The starting design is a nanobody that lies across helices and loops of a family 2 glycosyltransferase from the Bacillus subtilis group. Every structure and binding effect described here is predicted by computation rather than measured.

Target sequence: MYKPCDKKTIVSFTMVKNEADIIEVFIRYNLKFLDHMFISINRPNDETRTILQNLLNEGLPITLWEDDDPSFEQNKKTTEAYHKISKEFNFDAIIFWTPMSLYMEI

Starting nanobody: QVQLVESGGGLVQAGGSLRLSCAASGFTVSDHAMRWYRQAPGKEREWVAAISPGGGNTYYADSVKGRFTISRDNAKNTVYLQMNSLKPEDTAVYYCNVLARDPNGKKRPYWGQGTQVTVSA

Structure prediction before any mutation:
């Protein structure tokens, strides 16, 4: 739809660790609907980081950051991410996705 | 004020060529990753191509590799999409996209109005 003033900016935040088997499909699928994806990378020991870096280098509209904190404080980390994103990025809506959610839909 | 204006769309027979232009103002195209997307009626928006800041790397969706070329002219502050060997499935509205800062200093995506490409059999 081409209405000049009505397009909403919709972004997402996702925390990932070892998701090498699905992360590329997850990102490419969601970018059909989202304007930008923010991905926090939590100390992976598989190819997750490499795949994400290749997608970033490809020019996909994503932002990556490293989360070296081993704790499982998802609510705290999500709140911190929201504030970090809101400070630097202008969006109308933000969705908190996990790769398992998309995986269950495919 | 950041603005993107696409042009160059039209009706072309299968096998033909078109060059789309995306004229940018309010930022310098060589400082940003620039992207082309398309959206066919009743379908989801699809990423097509990207060019890196500085222009050293270009990237393409598998469906257009070898047929489409993204480029830019820094003097004109303009990004191009050369589309060759066009197919009916390339029919869509084509959009230019950039991530740039708004007047408050926050990043946001900017889109042009789109230009229609129609490829007839």
């Amino acid at each position: 739809m081409y209405k000049p003033c009505d397009k909403k900016t919709i972004v997402s935040f996702t925390m990932v660790k070892n998701e090498a088997d699905i992360i590329e499909v997850f990102i490419r699928y969601n970018l059909k609907f989202l304007d930008h994806m923010f991905i926090s990378i939590n100390r992976p020991n598989d190819e997750t980081r490499t795949i994400l870096q290749n997608l970033l280098n490809e020019g996909l509209p994503i932002t990556l950051w490293e989360d070296d904190d081993p704790s499982f404080e998802q609510n705290k980390k999500t709140t911190e991410a929201y504030h970090k994103i809101s400070k630097e990025f202008n969006f109308d809506a933000i969705i908190f996705w996990t790769p398992m959610s998309l995986y269950m839909e495919i | 004020q950041v603005q993107l204006v696409e042009s160059g769309g039209g009706l072309v027979q299968a096998g033909g060529s078109l060059r789309l232009s995306c004229a940018a103002s309010g930022f310098t195209v060589s400082d940003h990753a620039m992207r082309w997307y398309r959206q066919a009626p009743g379908k989801e928006r699809e990423w097509v191509a990207a060019i890196s800041p500085g222009g050293g790397n270009t990237y393409y969706a598998d469906s257009v590799k070898g047929r489409f070329t993204i480029s830019r002219d820094n003097a004109k502050n303009t990004v191009y999409l050369q589309m060759n060997s066009l197919k009916p499935e390339d029919t869509a509205v084509y959009y230019c996209n950039v991530l740039a800062r708004d007047p408050n200093g926050k990043k946001r995506p900017y889109w042009g109005q789109g230009t229609q490409v129609t490829v007839s059999a």

Numbering runs sequentially along each chain, without an antibody scheme. In CDR3, Leu99, Lys106, Lys107 and Pro109 gather around target Phe89. Arg35 in CDR1 and Tyr59 in CDR2 hydrogen-bond to the target backbone at Gly59 and Asn57, while framework residues add contacts nearby. All mutations are in the nanobody, and each mutant is built on and compared with the template, the best design so far.

What happens on changing tyrosine 59 to glutamate and lysine 106 to phenylalanine?

Prediction: The mutant ranks far lower and cannot be placed reliably. The original side chains hydrogen-bond to the backbone of target Asn57 and Ser86, so two separate anchors may be lost together.

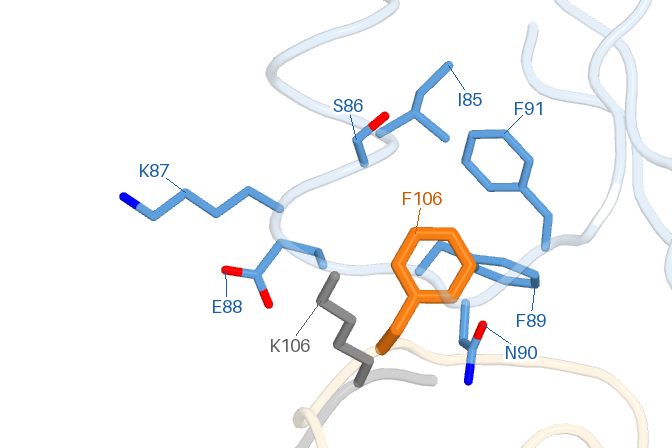
Lysine 106 to phenylalanine, overlaid on the template pose near target Ser86 and Phe89, with the old side chain gray, the new orange and target residues blue. Throughout, dashed lines are the polar contacts of just the one model drawn; a bond that most other predictions lack is treated as absent in the text.

How about lysine 106 to arginine with proline 109 to serine?

Prediction: Modelled affinity decreases. Arg106 keeps the charge but loses the bond to target Ser86, and Ser109 gives up packing against target Thr9 and Phe89. New bonds from Arg108 to target Asn90 and Asp92 apparently fail to compensate.

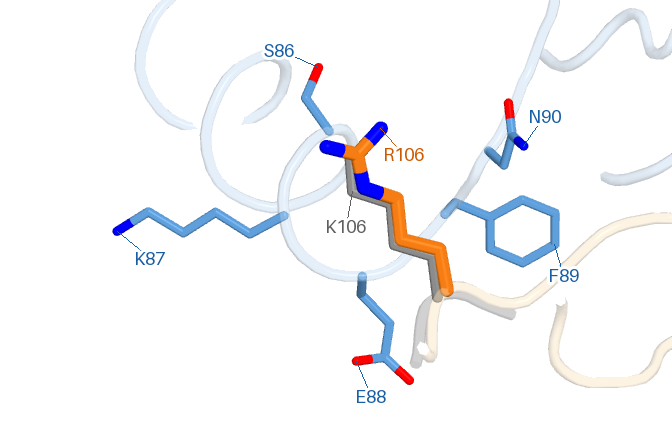
Lysine 106 to arginine, beside target Ser86, Glu88 and Phe89.

What follows from lysine 107 to phenylalanine and arginine 108 to valine?

Prediction: This pair ranks lower, and its pose is uncertain. In the template, Lys107 pairs its backbone with target Glu88 and Asn90, while Arg108 only grazes the surface. Two hydrophobic replacements may unsettle that stretch.

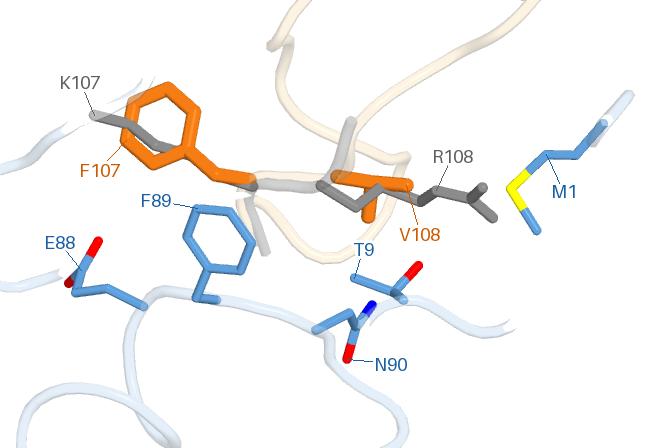
Lysine 107 to phenylalanine and arginine 108 to valine, near target Glu88 to Asn90.

Where does asparagine 104 to aspartate with lysine 107 to proline rank?

Prediction: It ranks lower. Asp104 gains a hydrogen bond to target Asn90, but Pro107, which has no amide hydrogen, loses the backbone bond to target Glu88. The salt bridge from Arg101 to that glutamate also disappears.

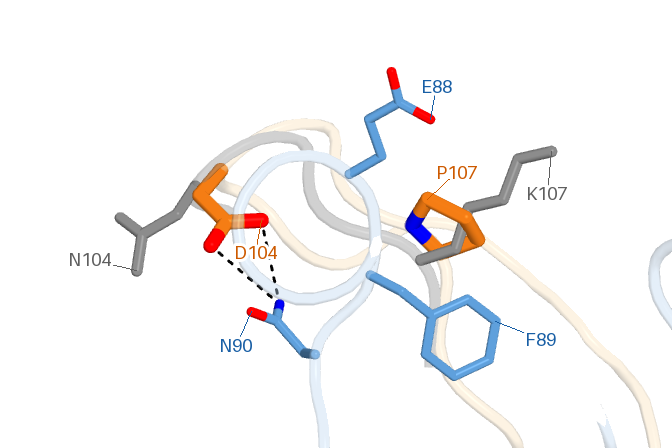
Asparagine 104 to aspartate and lysine 107 to proline, by target Glu88 and Asn90.

What about proline 53 to glutamate and lysine 107 to alanine?

Prediction: The mutations are expected to reduce affinity. The contacts do not explain why: position 53 stays off the target, and Ala107 retains the backbone bonds and packing of lysine.

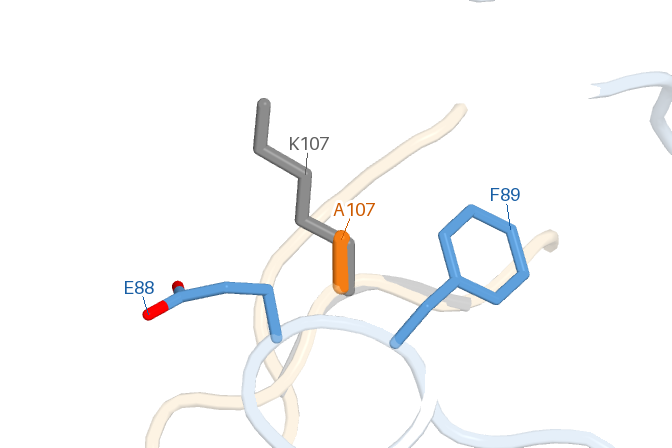
Lysine 107 to alanine, beside target Glu88 and Phe89.

How does lysine 106 to asparagine fare alongside arginine 108 to tyrosine?

Prediction: Computed affinity decreases sharply, and no dependable pose emerges. Asparagine may be too short to copy Lys106, which lies along target Glu88 to Asn90 and reaches Ser86, though the tyrosine could also contribute.

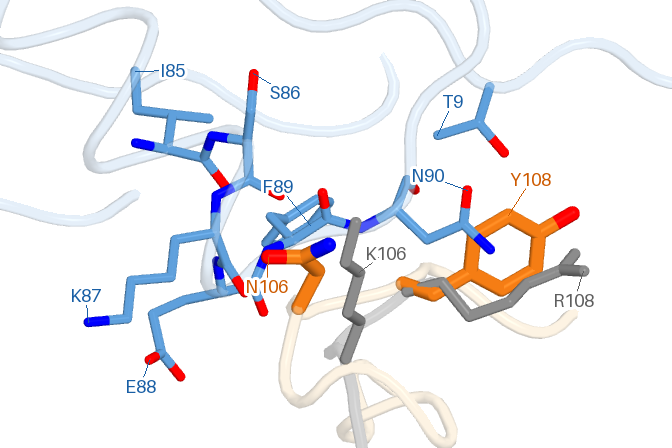
Lysine 106 to asparagine and arginine 108 to tyrosine, overlaid on the template pose near target Ser86 to Asn90.

What is the effect of arginine 35 to histidine with arginine 101 to serine?

Prediction: The mutant ranks lower, with its placement unresolved. Arg35 bonds to target Gly59 and rests on Pro61, and Arg101 pairs with target Glu88. The shorter replacements probably cannot span those gaps.

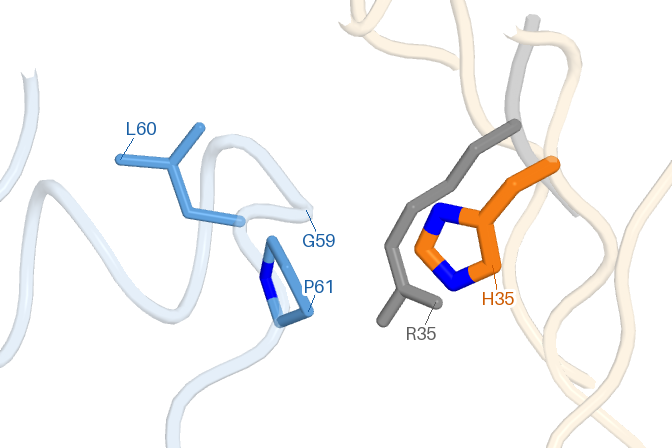
Arginine 35 to histidine, near target Gly59 and Pro61.

What happens with alanine 33 to valine and lysine 107 to glutamine?

Prediction: The mutant ranks higher and becomes the template. Val33 packs against target Gly59, where alanine makes no lasting contact, and Gln107 preserves the backbone pairing and the contact with target Phe89. Filling space beside a glycine plausibly helps, but neither mutation is tested alone.

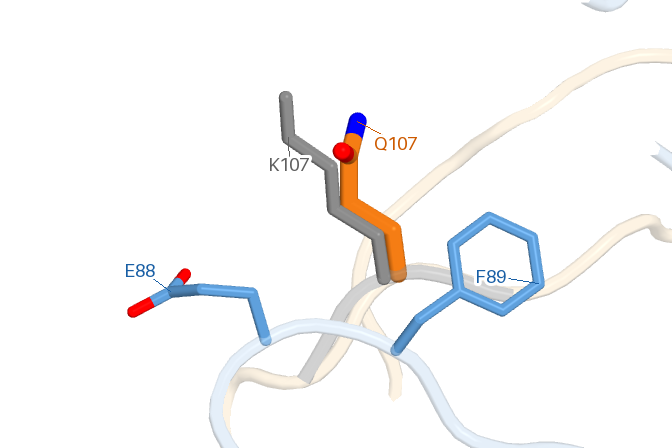
Lysine 107 to glutamine, beside target Glu88 and Phe89.

How about arginine 101 to lysine and glutamine 107 to glutamate?

Prediction: The rank is about the same, so the template stays. Lys101 loses the salt bridge to target Glu88, while Glu107 keeps glutamine's contacts. That salt bridge therefore seems dispensable.

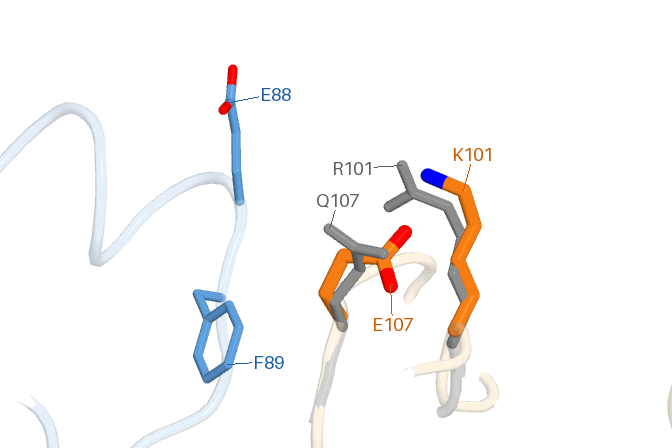
Arginine 101 to lysine and glutamine 107 to glutamate, near target Glu88 and Phe89.

What comes of arginine 35 to lysine with leucine 99 to glutamate?

Prediction: The pair is predicted to be severely damaging, leaving no trustworthy pose. Lysine lacks the flat guanidinium group that may suit target Gly59 and Pro61, and glutamate puts a charge where leucine meets target Phe89.

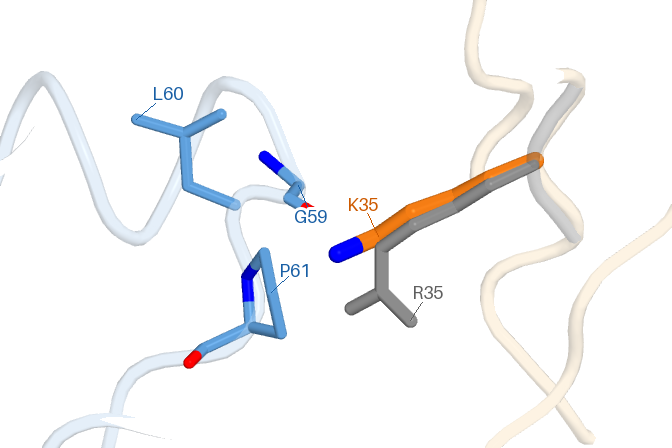
Arginine 35 to lysine, overlaid on the template pose near target Gly59 and Pro61.

Where does histidine 32 to asparagine with arginine 108 to glutamine rank?

Prediction: It ranks about level with the template and is not kept. Position 32 has no stable target contact either way. Gln108 turns a glancing touch on target Asn90 into packing and a hydrogen bond, so an added bond need not raise the rank.

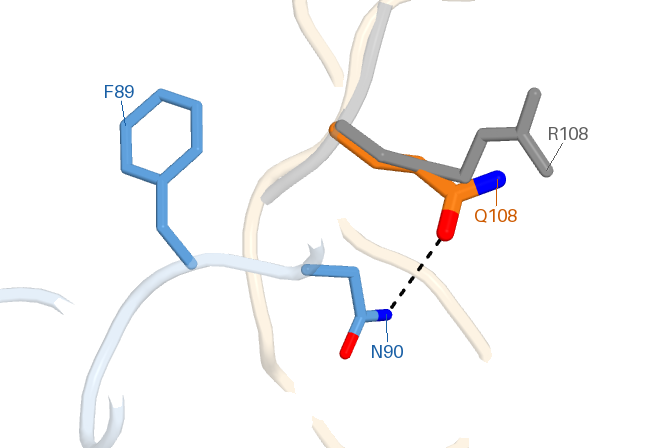
Arginine 108 to glutamine, beside target Phe89 and Asn90.

What about lysine 106 to histidine and glutamine 107 to tyrosine?

Prediction: Expected affinity decreases. His106 bonds to the target backbone at Lys87 instead of Ser86, while Tyr107 keeps the existing contacts. The relocated bond may be a poor substitute.

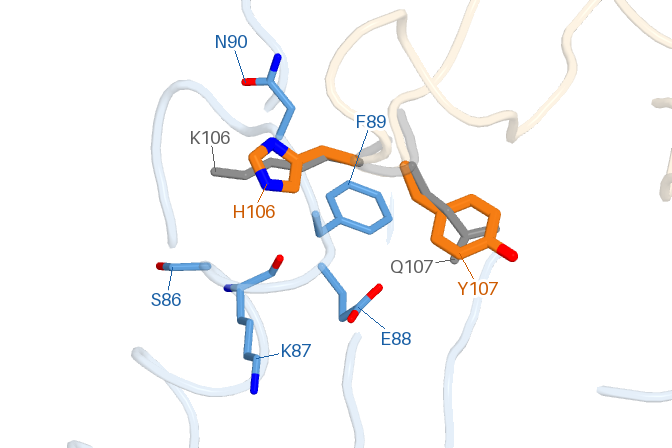
Lysine 106 to histidine and glutamine 107 to tyrosine, along target Ser86 to Asn90.

How does arginine 101 to lysine fare with lysine 106 to tyrosine?

Prediction: This mutant ranks lower. Lys101 again lets go of target Glu88, and Tyr106 packs against target Lys87 and Glu88 but loses Ser86, Phe89 and Asn90. Since Lys101 is tolerated in an earlier pair, tyrosine is the likelier cause.

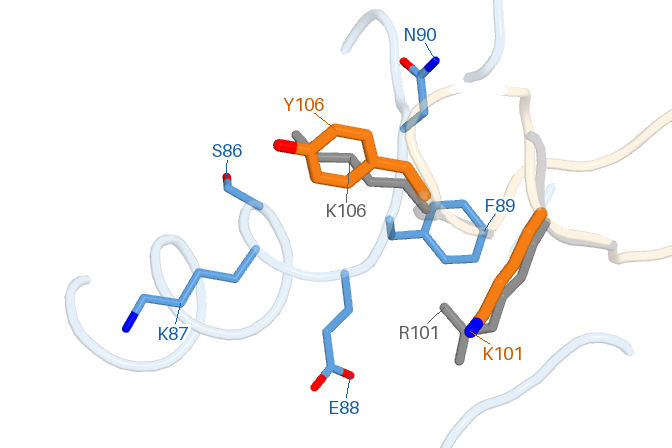
Arginine 101 to lysine and lysine 106 to tyrosine, near target Ser86 to Asn90.

What follows from alanine 50 to proline and tyrosine 59 to glutamine?

Prediction: The pair is predicted to be tolerated, with little change in rank, and the template stands. Pro50 gains packing against target Gly59, while Gln59 still touches target Glu58 but loses Asn57. Gain and loss may cancel.

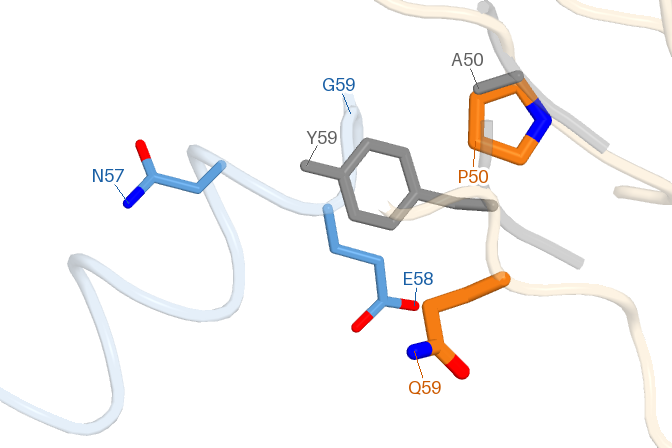
Alanine 50 to proline and tyrosine 59 to glutamine, by target Asn57 to Gly59.

What happens with arginine 35 to lysine and leucine 99 to isoleucine?

Prediction: The mutant ranks far lower and has no reliable pose. Charge and hydrophobicity are both conserved, which suggests that exact shape matters against target Gly59 and Pro61, against target Phe89, or at both sites.

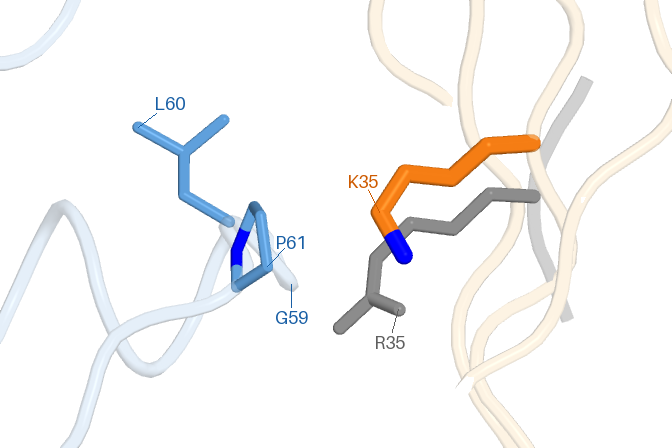
Arginine 35 to lysine, near target Gly59, Leu60 and Pro61.

How about valine 33 to proline and glutamine 107 to leucine?

Prediction: Together they are expected to reduce affinity. Pro33 loses the packing against target Gly59, whereas Leu107 retains glutamine's contacts. This fits a useful role for Val33, although leucine may carry its own cost.

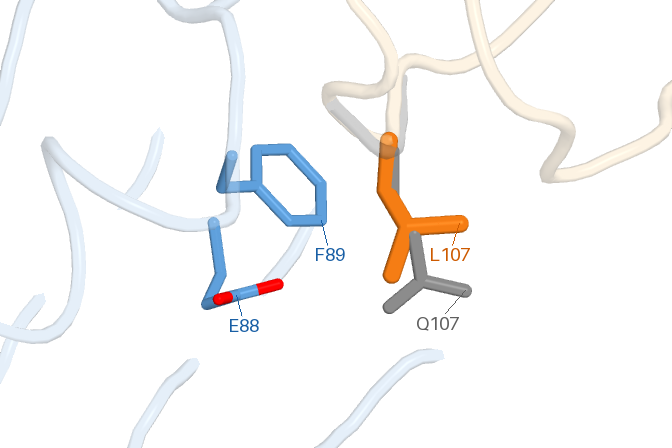
Glutamine 107 to leucine, beside target Glu88 and Phe89.

What is the effect of serine 52 to arginine with asparagine 57 to serine?

Prediction: Modelled affinity increases, and both mutations enter the template. Unlike serine, Arg52 reaches the target, bonding to the backbone of Leu56 and Asn57, plausibly because carbonyls at a helix end welcome a positive donor. Nanobody position 57 remains without steady contact, and Tyr59 loses its hydrogen bond.

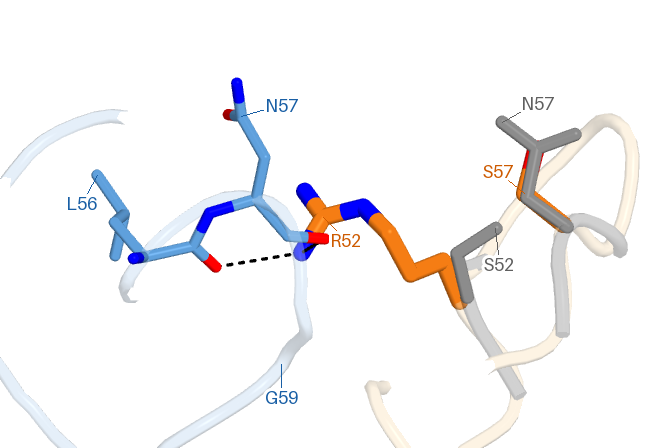
Serine 52 to arginine and asparagine 57 to serine, near target Leu56 and Asn57.

What comes of tyrosine 59 to histidine and arginine 108 to threonine?

Prediction: The pair is expected to enhance affinity and is carried forward. His59 restores the hydrogen bond to the backbone of target Asn57, and Thr108 settles against target Asn90. In the framework, Trp111 gains a bond to target Asp35 as it and Tyr95 leave target Pro4. Either mutation could account for the gain.

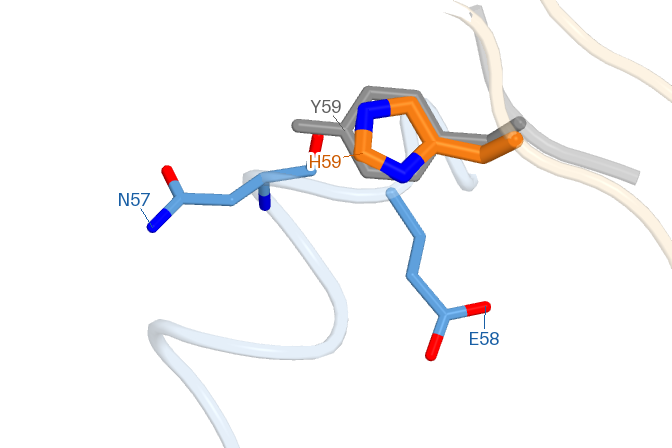
Tyrosine 59 to histidine, beside target Asn57 and Glu58.

Where does arginine 35 to asparagine with arginine 52 to tyrosine rank?

Prediction: It ranks far lower, without a credible pose. The two arginines donate hydrogen bonds to the target backbone at Gly59 and Leu56, and removing both probably releases that patch.

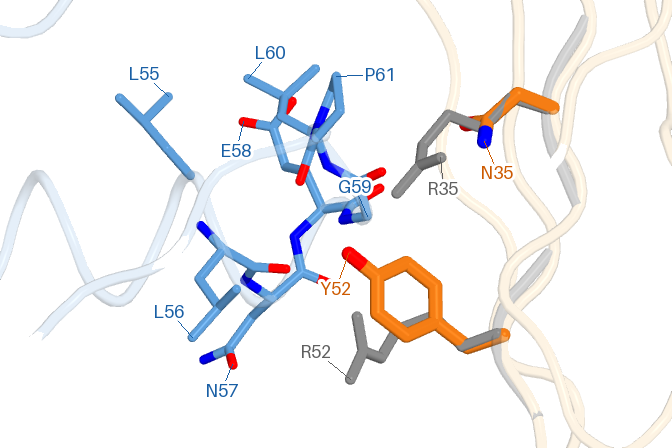
Arginine 35 to asparagine and arginine 52 to tyrosine, overlaid on the template pose near target Leu56 to Pro61.

The best design overall carries Val33, Arg52, Ser57, His59, Gln107 and Thr108. It ranks far higher than the start, and its interface is predicted with confidence.

Final nanobody: QVQLVESGGGLVQAGGSLRLSCAASGFTVSDHVMRWYRQAPGKEREWVAAIRPGGGSTHYADSVKGRFTISRDNAKNTVYLQMNSLKPEDTAVYYCNVLARDPNGKQTPYWGQGTQVTVSA

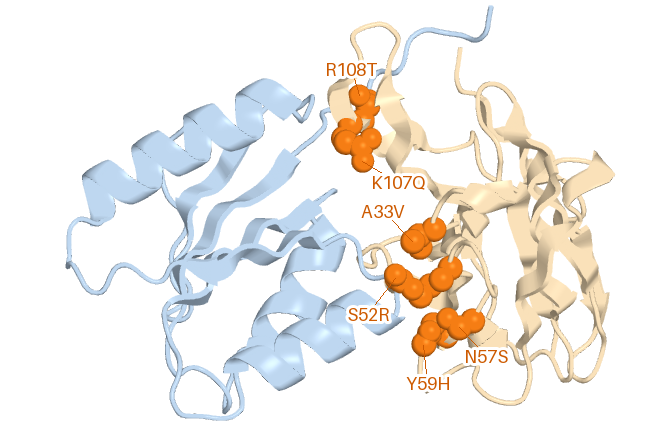
The final complex, with the target pale blue, the nanobody pale orange and side chains that differ from the start as orange spheres.

The predictions favor a binder that grips the target's backbone in two places. At target Leu56 to Pro61, they favor hydrogen-bond donors with sufficient reach, namely Arg35, Arg52 and His59, with a small hydrophobic Val33 against target Gly59. Around target Phe89, they favor packing from Leu99 and Pro109, with Lys106 extending to target Ser86. Position 107 bonds through its backbone and fares best in mutants with a long polar side chain, while threonine or glutamine at 108 fits against target Asn90. Framework Glu44, Arg45, Trp47 and Trp111 support these two patches.

The changes to avoid are replacing Arg35 or Lys106, since every such mutant ranks lower even when the charge is kept, and placing proline or a hydrophobic residue at 107. Because all mutations come in pairs, these preferences for single positions remain inferences.